The target is Condensation domain-containing protein.

Target sequence: MNDALTLHELAVPLTLDELAVPLRALRLLAADFGHLPAPCAHVSTIYPNQLKLSFHDGLTDFETWRDALGIAPDAVDCREQGGGQTRALSLTTDYAGAELRLVAYGDVLAPATAAGRDVR

Starting minibinder sequence: MEELLAIALKRWKVLVQDMYATEGEIEDEQSERKKELLKEEFMGYKIEIAIVLEIIATLEEIIANN

Modelled complex:
């Protein structure tokens, strides 16, 4: 599976036109699912066909979106991150020609030790 | 000041979550070029987290001193 990549393939910066697919997908999501909780929406120059919706305030909004999209609970991937510091739930589906990815995050440790919070 | 601290703590949480997600993307990525770009994003999160932690520490000090 190793394509013979060259420096020529890495030389040309993306233009905004190359993000058109995920941007159109986001507009269609707003039209079809405007009543759902608002996600953080991301487009990526690294993955220019991907639209990512992230849910940083717990898992409830992610589950609401999963259900509305008709995706079964067993299609959700669960992955520990940061050596067990947090968990992420994710799913990926095709939507309007984009790779639609949803991610929700579990608990993250408070910054008390890293910020010198002993002053309590 | 408590309102500003709550905002900073929320920003810290989001940044840490995004940093760990990017770390996972680096581990999964097969393209050397994309992996390098992801490592640049990861570095950006680390720098931003360090800044936000200093802000949090300062706000907590201000609150403690009234």
């Amino acid at each position: 599976m190793n394509d013979a990549l060259t420096l020529h393939e890495l030389a040309v910066p993306l233009t905004l036109d190359e993000l058109a697919v995920p941007l159109r997908a986001l507009r269609l999501l707003a039209a079809d699912f405007g009543h759902l909780p608002a996600p953080c929406a991301h487009v990526s120059t690294i993955y220019p066909n991907q639209l990512k919706l992230s849910f940083h305030d717990g898992l409830t909004d992610f589950e609401t979106w999963r259900d509305a999209l008709g995706i079964a609970p067993d299609a959700v991937d669960c992955r520990e991150q940061g050596g067990g510091q947090t968990r992420a739930l994710s799913l990926t589906t095709d939507y309007a020609g984009a790779e639609l990815r949803l991610v929700a995050y579990g608990d993250v440790l408070a910054p008390a030790t890293a910020a010198g919070r002993d002053v309590r | 000041m408590e309102e500003l601290l709550a905002i900073a703590l929320k920003r810290w949480k989001v940044l840490v979550q995004d940093m760990y997600a990017t770390e996972g993307e680096i581990e999964d990525e097969q393209s050397e070029r994309k992996k390098e770009l992801l490592k640049e994003e990861f570095m950006g999160y680390k720098i931003e987290i360090a800044i936000v932690l200093e802000i949090i520490a300062t706000l907590e000090e201000i609150i403690a001193n009234n």

Nothing here is measured; all structures and outcomes are computed predictions.

## Candidate 1

Following Y20F + R33E, the binder is predicted to bind as strongly as before. On its first helix, Phe20 keeps the tyrosine's contacts with target Gln81 and Gly82 and adds Thr86, so the hydroxyl appears dispensable. On the second helix, Arg33 rests against target Leu10, whereas Glu33 only grazes target Ala11. The starting design remains the current lead.

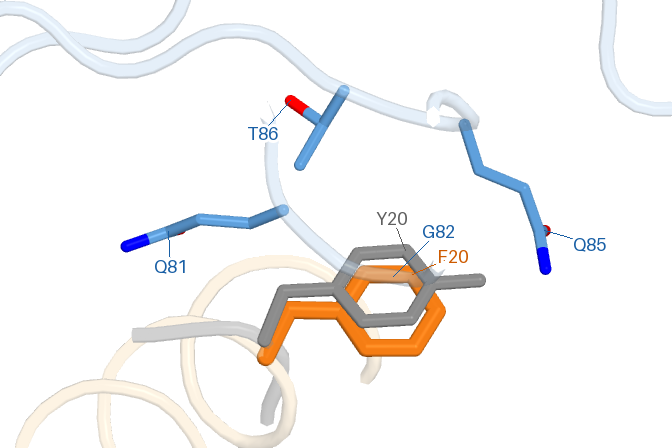
Y20F beside target Gln81, Gly82 and Thr86, with the old side chain gray, the new one orange and target residues blue. These views use one predicted model apiece and draw its polar contacts as dashes; the description keeps to bonds found in a majority of the models.

## Candidate 2

Variant A57W gives predicted affinity on a par with the current lead. Ala57, on the second helix, has no lasting target contact. Tryptophan hydrogen-bonds to the backbone of target Ala112 and lies against Ala114 and Arg117. These added contacts bring no evident benefit, and the mutation is dropped.

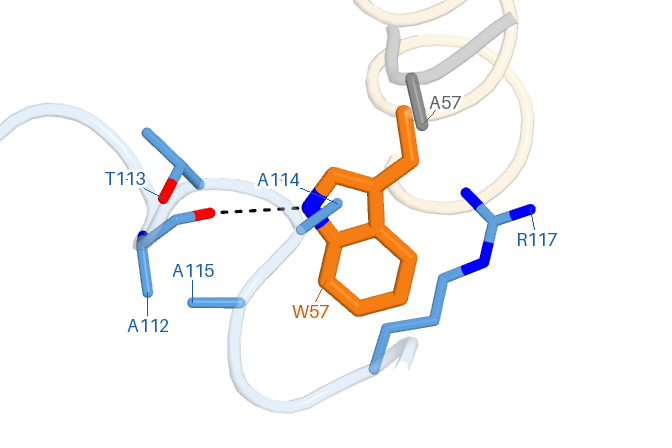
A57W near target Ala112, Ala114 and Arg117.

## Candidate 3

Y20T is expected to leave binding unchanged. The smaller threonine keeps target Gln81 but loses Gly82. The backbone of binder Ala21 gains a hydrogen bond to Gln81, while binder Arg33 leaves target Leu10. Gains and losses may cancel, and the current lead stands.

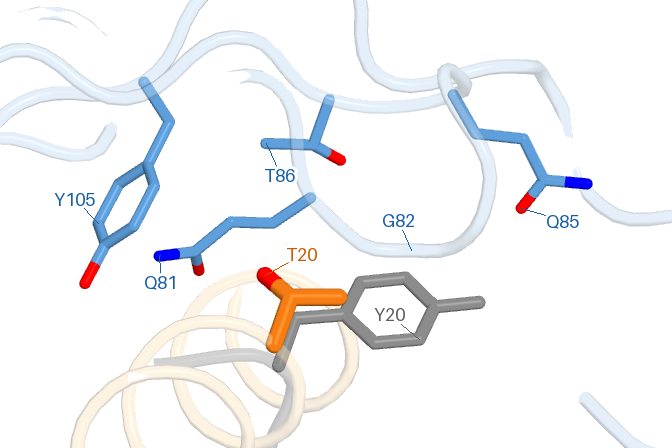
Y20T beside target Gln81 and Gly82.

## Candidate 4

The modelled complex with the A21Y variant is tighter than that of the current lead. Ala21, on the first helix, touches only target Tyr105. Tyrosine spans the target's strand residues Lys52, Val103 and Tyr105 and hydrogen-bonds to Arg101. A broad ring with a polar tip probably suits this partly nonpolar, partly charged surface, outweighing two losses: the hydrogen bond from binder Gln17 to target His56 and the salt bridge from binder Glu25 to target Lys52. A21Y is carried forward.

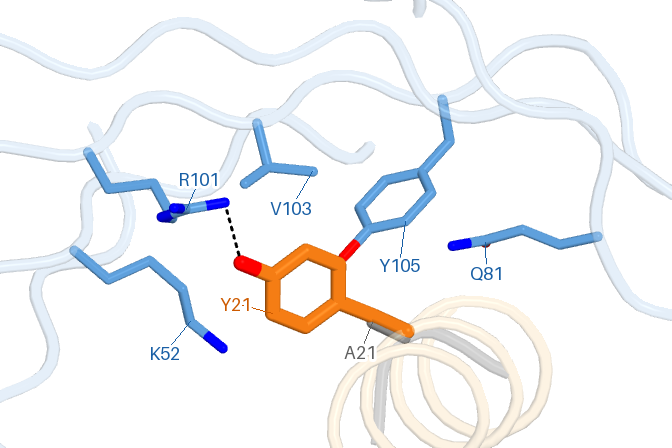
A21Y among target Lys52, Arg101, Val103 and Tyr105.

## Candidate 5

E27F registers as possibly neutral for predicted affinity. Glu27, late in the first helix, forms a salt bridge with target Arg79, which phenylalanine merely brushes. The bridge seems expendable, perhaps because binder Asp28 also pairs with that arginine. The current lead keeps Glu27.

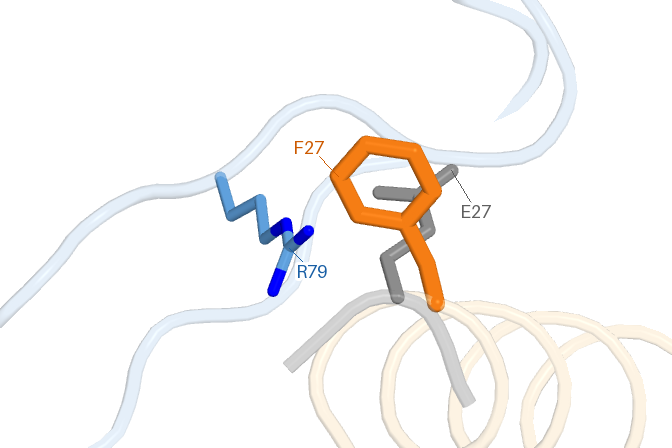
E27F beside target Arg79.

## Candidate 6

Following D18T + Y21Q, the binder is predicted to bind more weakly. Binder Asp18 hydrogen-bonds to target His56, which threonine hardly reaches. Binder Gln21 retains target Tyr105 and hydrogen-bonds to Gln81, but gives up Lys52, Val103 and Arg101. Regained contacts, binder Gln17 with target His56 and binder Glu41 with target Ile46, apparently do not compensate. Either mutation could be responsible, and neither is kept.

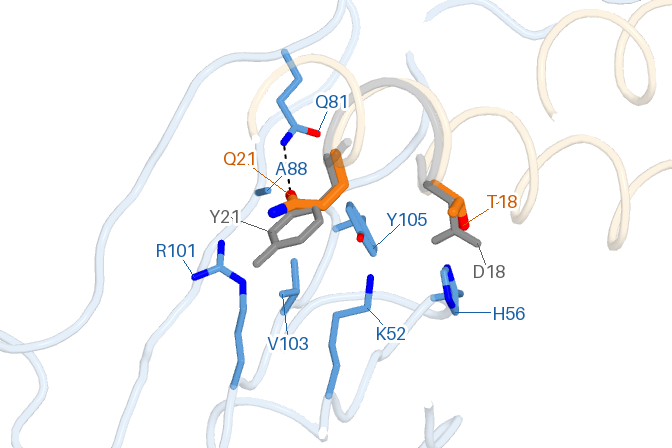
D18T + Y21Q with target Lys52, His56, Gln81, Arg101, Val103 and Tyr105.

## Candidate 7

Variant Y20G gives a predicted gain in affinity. In the current lead, Tyr20 lies against target Gln81, Gly82, Gln85 and Thr86; glycine only skims Gln81. However, the backbone of binder Gly24 now hydrogen-bonds to target Arg79, and binder Glu41 meets target Ile46. Removing the side chain may let the helix settle more favorably. Threonine brings no such gain, although it is tested without Tyr21. Y20G joins A21Y in the current lead.

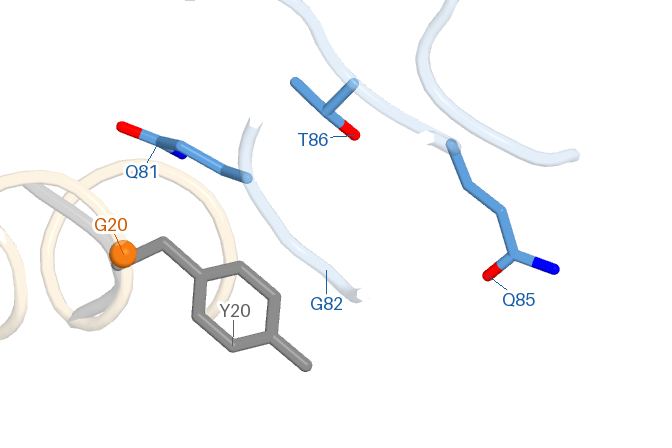
Y20G beside target Gln81, Gly82, Gln85 and Thr86.

## Candidate 8

E41N + L53D is expected to make no real difference to binding. On the second helix, the shorter Asn41 largely withdraws from target Ile46, and Asp53 loses the leucine's contacts with target Arg117 and Val119. These contacts seem to contribute little. Neither mutation is adopted.

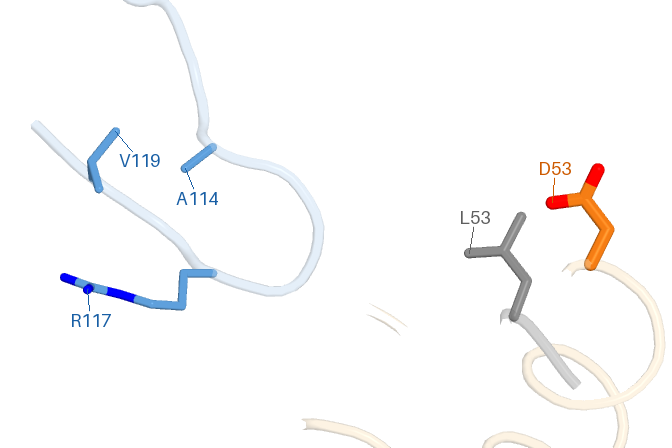
L53D near target Ala114, Arg117 and Val119.

## Candidate 9

The modelled complex with the E32P variant is about as tight as that of the current lead. Neither side chain engages the target steadily. Proline often disrupts helices, but is probably tolerated here because it sits near the start of the second helix. Glu32 stays.

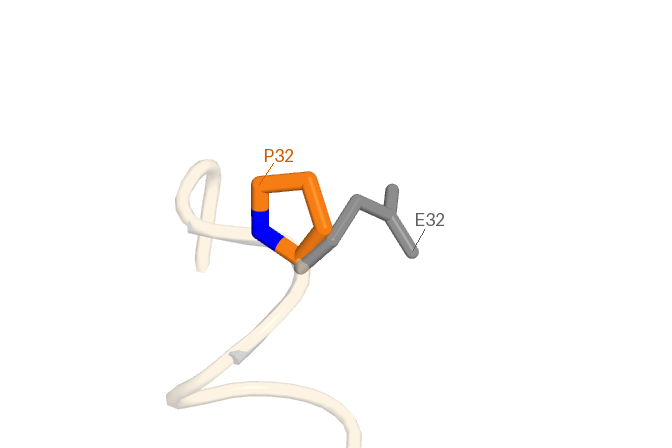
E32P, with no target residue close enough to be drawn.

## Candidate 10

W12E + F42Q may have no effect on affinity, according to the prediction. On the first helix, Glu12 loses the tryptophan's contacts with target Ala110 and Arg117. On the second, Gln42 loses a faint contact with target Arg120, and binder Glu41 parts from target Ile46. Neither aromatic ring seems essential, and the current lead is unchanged.

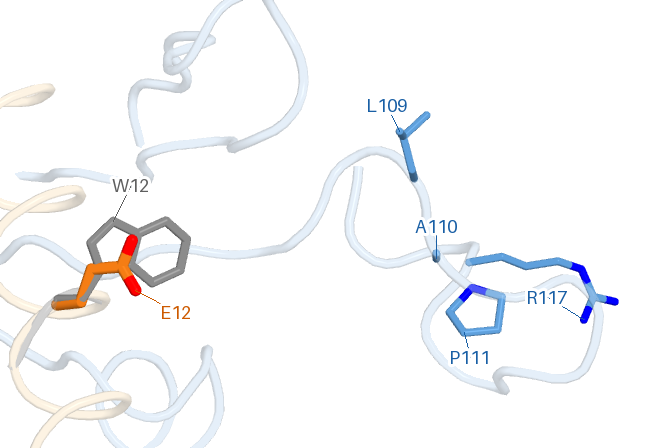
W12E near target Ala110, Pro111 and Arg117.

## Candidate 11

Following K46R, predicted binding is as strong as before. This second-helix mutation preserves the positive charge and trades a marginal contact with target Val119 for one with Arg120. It is not kept.

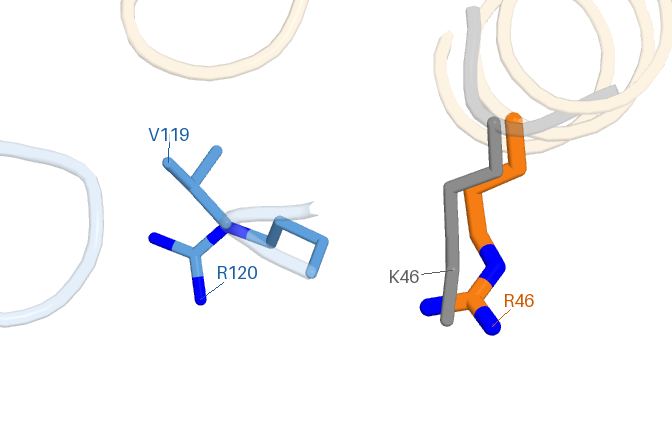
K46R near target Val119 and Arg120.

## Candidate 12

Variant R33K matches the current lead in predicted affinity. Binder Arg33 now only grazes target Leu10 and Ala11, while lysine rests more fully against Leu10. The difference is apparently too small to matter, and Arg33 stays.

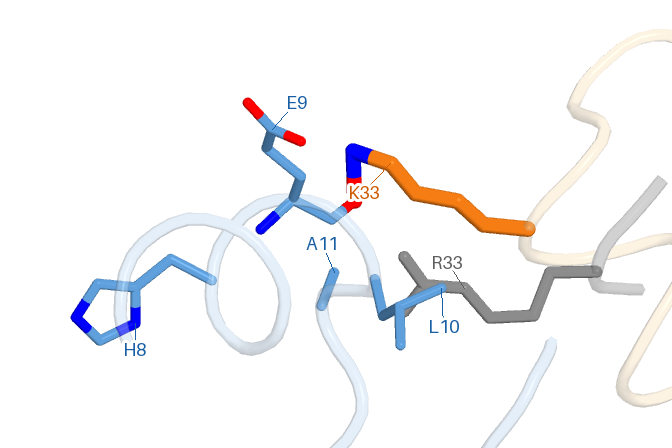
R33K beside target Leu10 and Ala11.

## Candidate 13

K10H + Q17Y is expected to strengthen binding. Both positions lie on the first helix. His10 replaces the lysine's salt bridge to target Asp57 with a hydrogen bond and close packing. Tyr17 keeps the glutamine's contacts with target His56 and Tyr105, adds Thr86, and hydrogen-bonds to Asp107 and, through its own backbone, to Gln81. The tyrosine's wider reach is a plausible cause, but neither mutation is tested alone. Both enter the current lead.

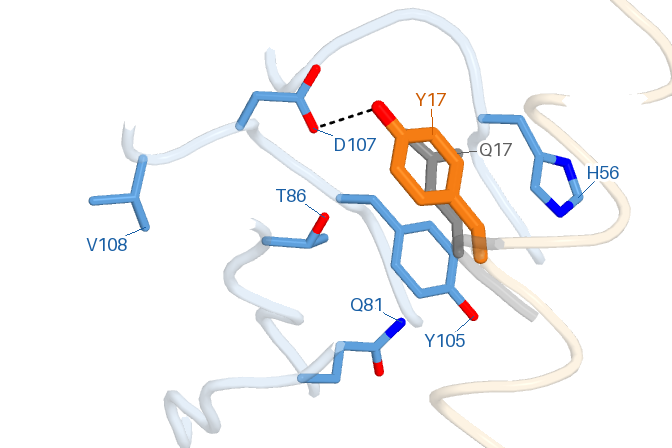
Q17Y among target His56, Gln81, Thr86, Tyr105 and Asp107.

## Candidate 14

The modelled complex with the G24Y variant is less tight than that of the current lead. Gly24, on the first helix, just reaches target Arg79. Tyrosine lies against Arg79 and Glu80 and hydrogen-bonds to the latter's backbone. Yet binder His10, Asp18 and Tyr21 lose their packing against target Asp57, His56 and Lys52, respectively, suggesting that the bulky ring displaces the helix. Gly24 is retained.

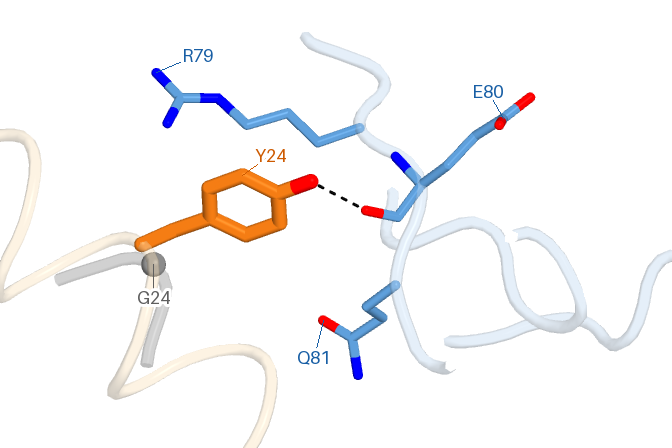
G24Y beside target Arg79, Glu80 and Gln81.

## Candidate 15

W12F is possibly neutral for computed affinity. In the current lead, Trp12 no longer holds a persistent target contact, and phenylalanine makes none either. Binder Asp18 loses its packing against target His56 without evident cost. The mutation is set aside.

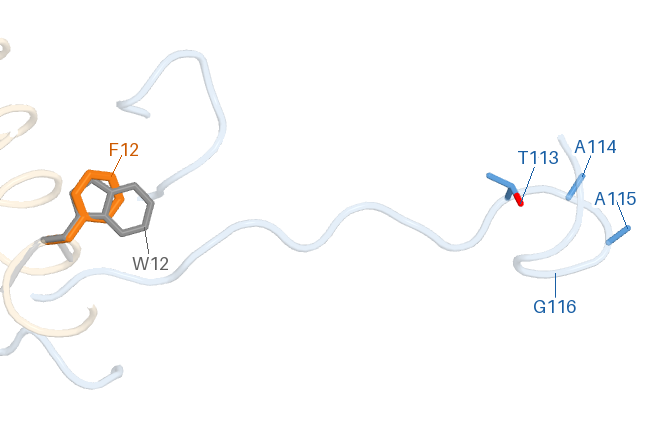
W12F with target Thr113, Ala114, Ala115 and Gly116.

## Candidate 16

Following D18A + E60Q, predicted binding is weaker. Ala18 loses both the aspartate's hydrogen bond and its packing with target His56, whereas position 60, on the second helix, has no stable target contact in either form. D18A is therefore the likelier cause, although it is not isolated. Both mutations are discarded.

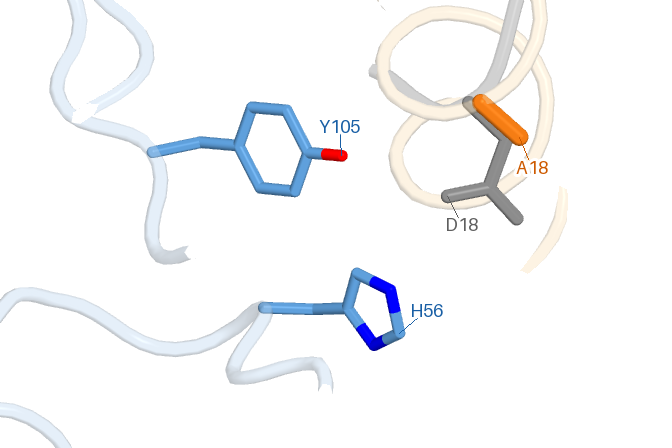
D18A beside target His56 and Tyr105.

## Candidate 17

Variant G24S leaves predicted affinity about level. Serine makes fuller contact with target Arg79 than glycine does, without the losses that accompany tyrosine. The site seems to accept a small side chain without rewarding it, so the current lead keeps glycine.

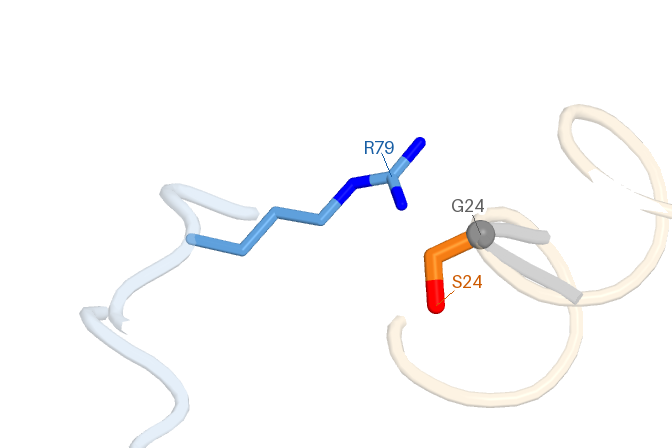
G24S beside target Arg79.

## What the predictions favor

The best design carries K10H + Q17Y + Y20G + A21Y. It is predicted to bind far better than the start, with a confidently modelled interface.

Final sequence: MEELLAIALHRWKVLVYDMGYTEGEIEDEQSERKKELLKEEFMGYKIEIAIVLEIIATLEEIIANN

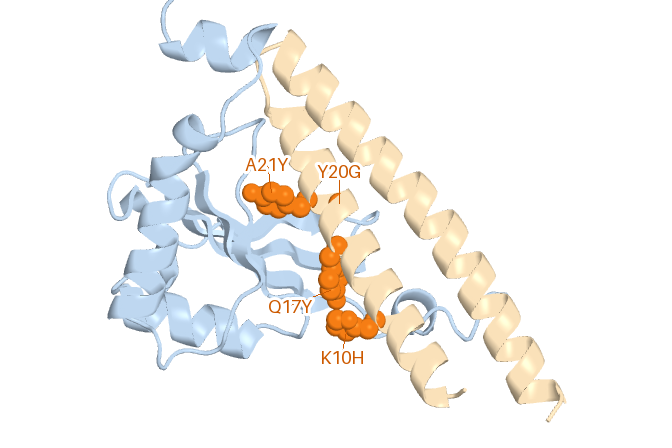
The final complex, with the target pale blue, the binder pale orange and side chains that differ from the start as orange spheres.

The predictions favor a first helix that presents polar-tipped aromatic rings to the target's strands and adjoining loops. Binder Tyr21 covers target Lys52, Val103 and Tyr105 and bonds to Arg101, while binder Tyr17 covers target His56, Thr86 and Tyr105 and bonds to Asp107. The target's His56 and Asp57 take polar partners in binder His10, Lys13 and Asp18, supported by nonpolar Val14. Farther along, the binder's acidic Glu27 and Asp28 pair with target Arg79, though Glu27 is replaceable. Binder Glu29 hydrogen-bonds to target Tyr47, and binder Lys34, Leu37 and Leu38 lay aliphatic chains against target Ile46.

The models prefer glycine at binder position 20 and a small residue at 24. They argue against bulk at 24 and, from paired mutations only, against replacing Asp18 or Tyr21. Extra contacts with the target's terminal segments bring no predicted advantage.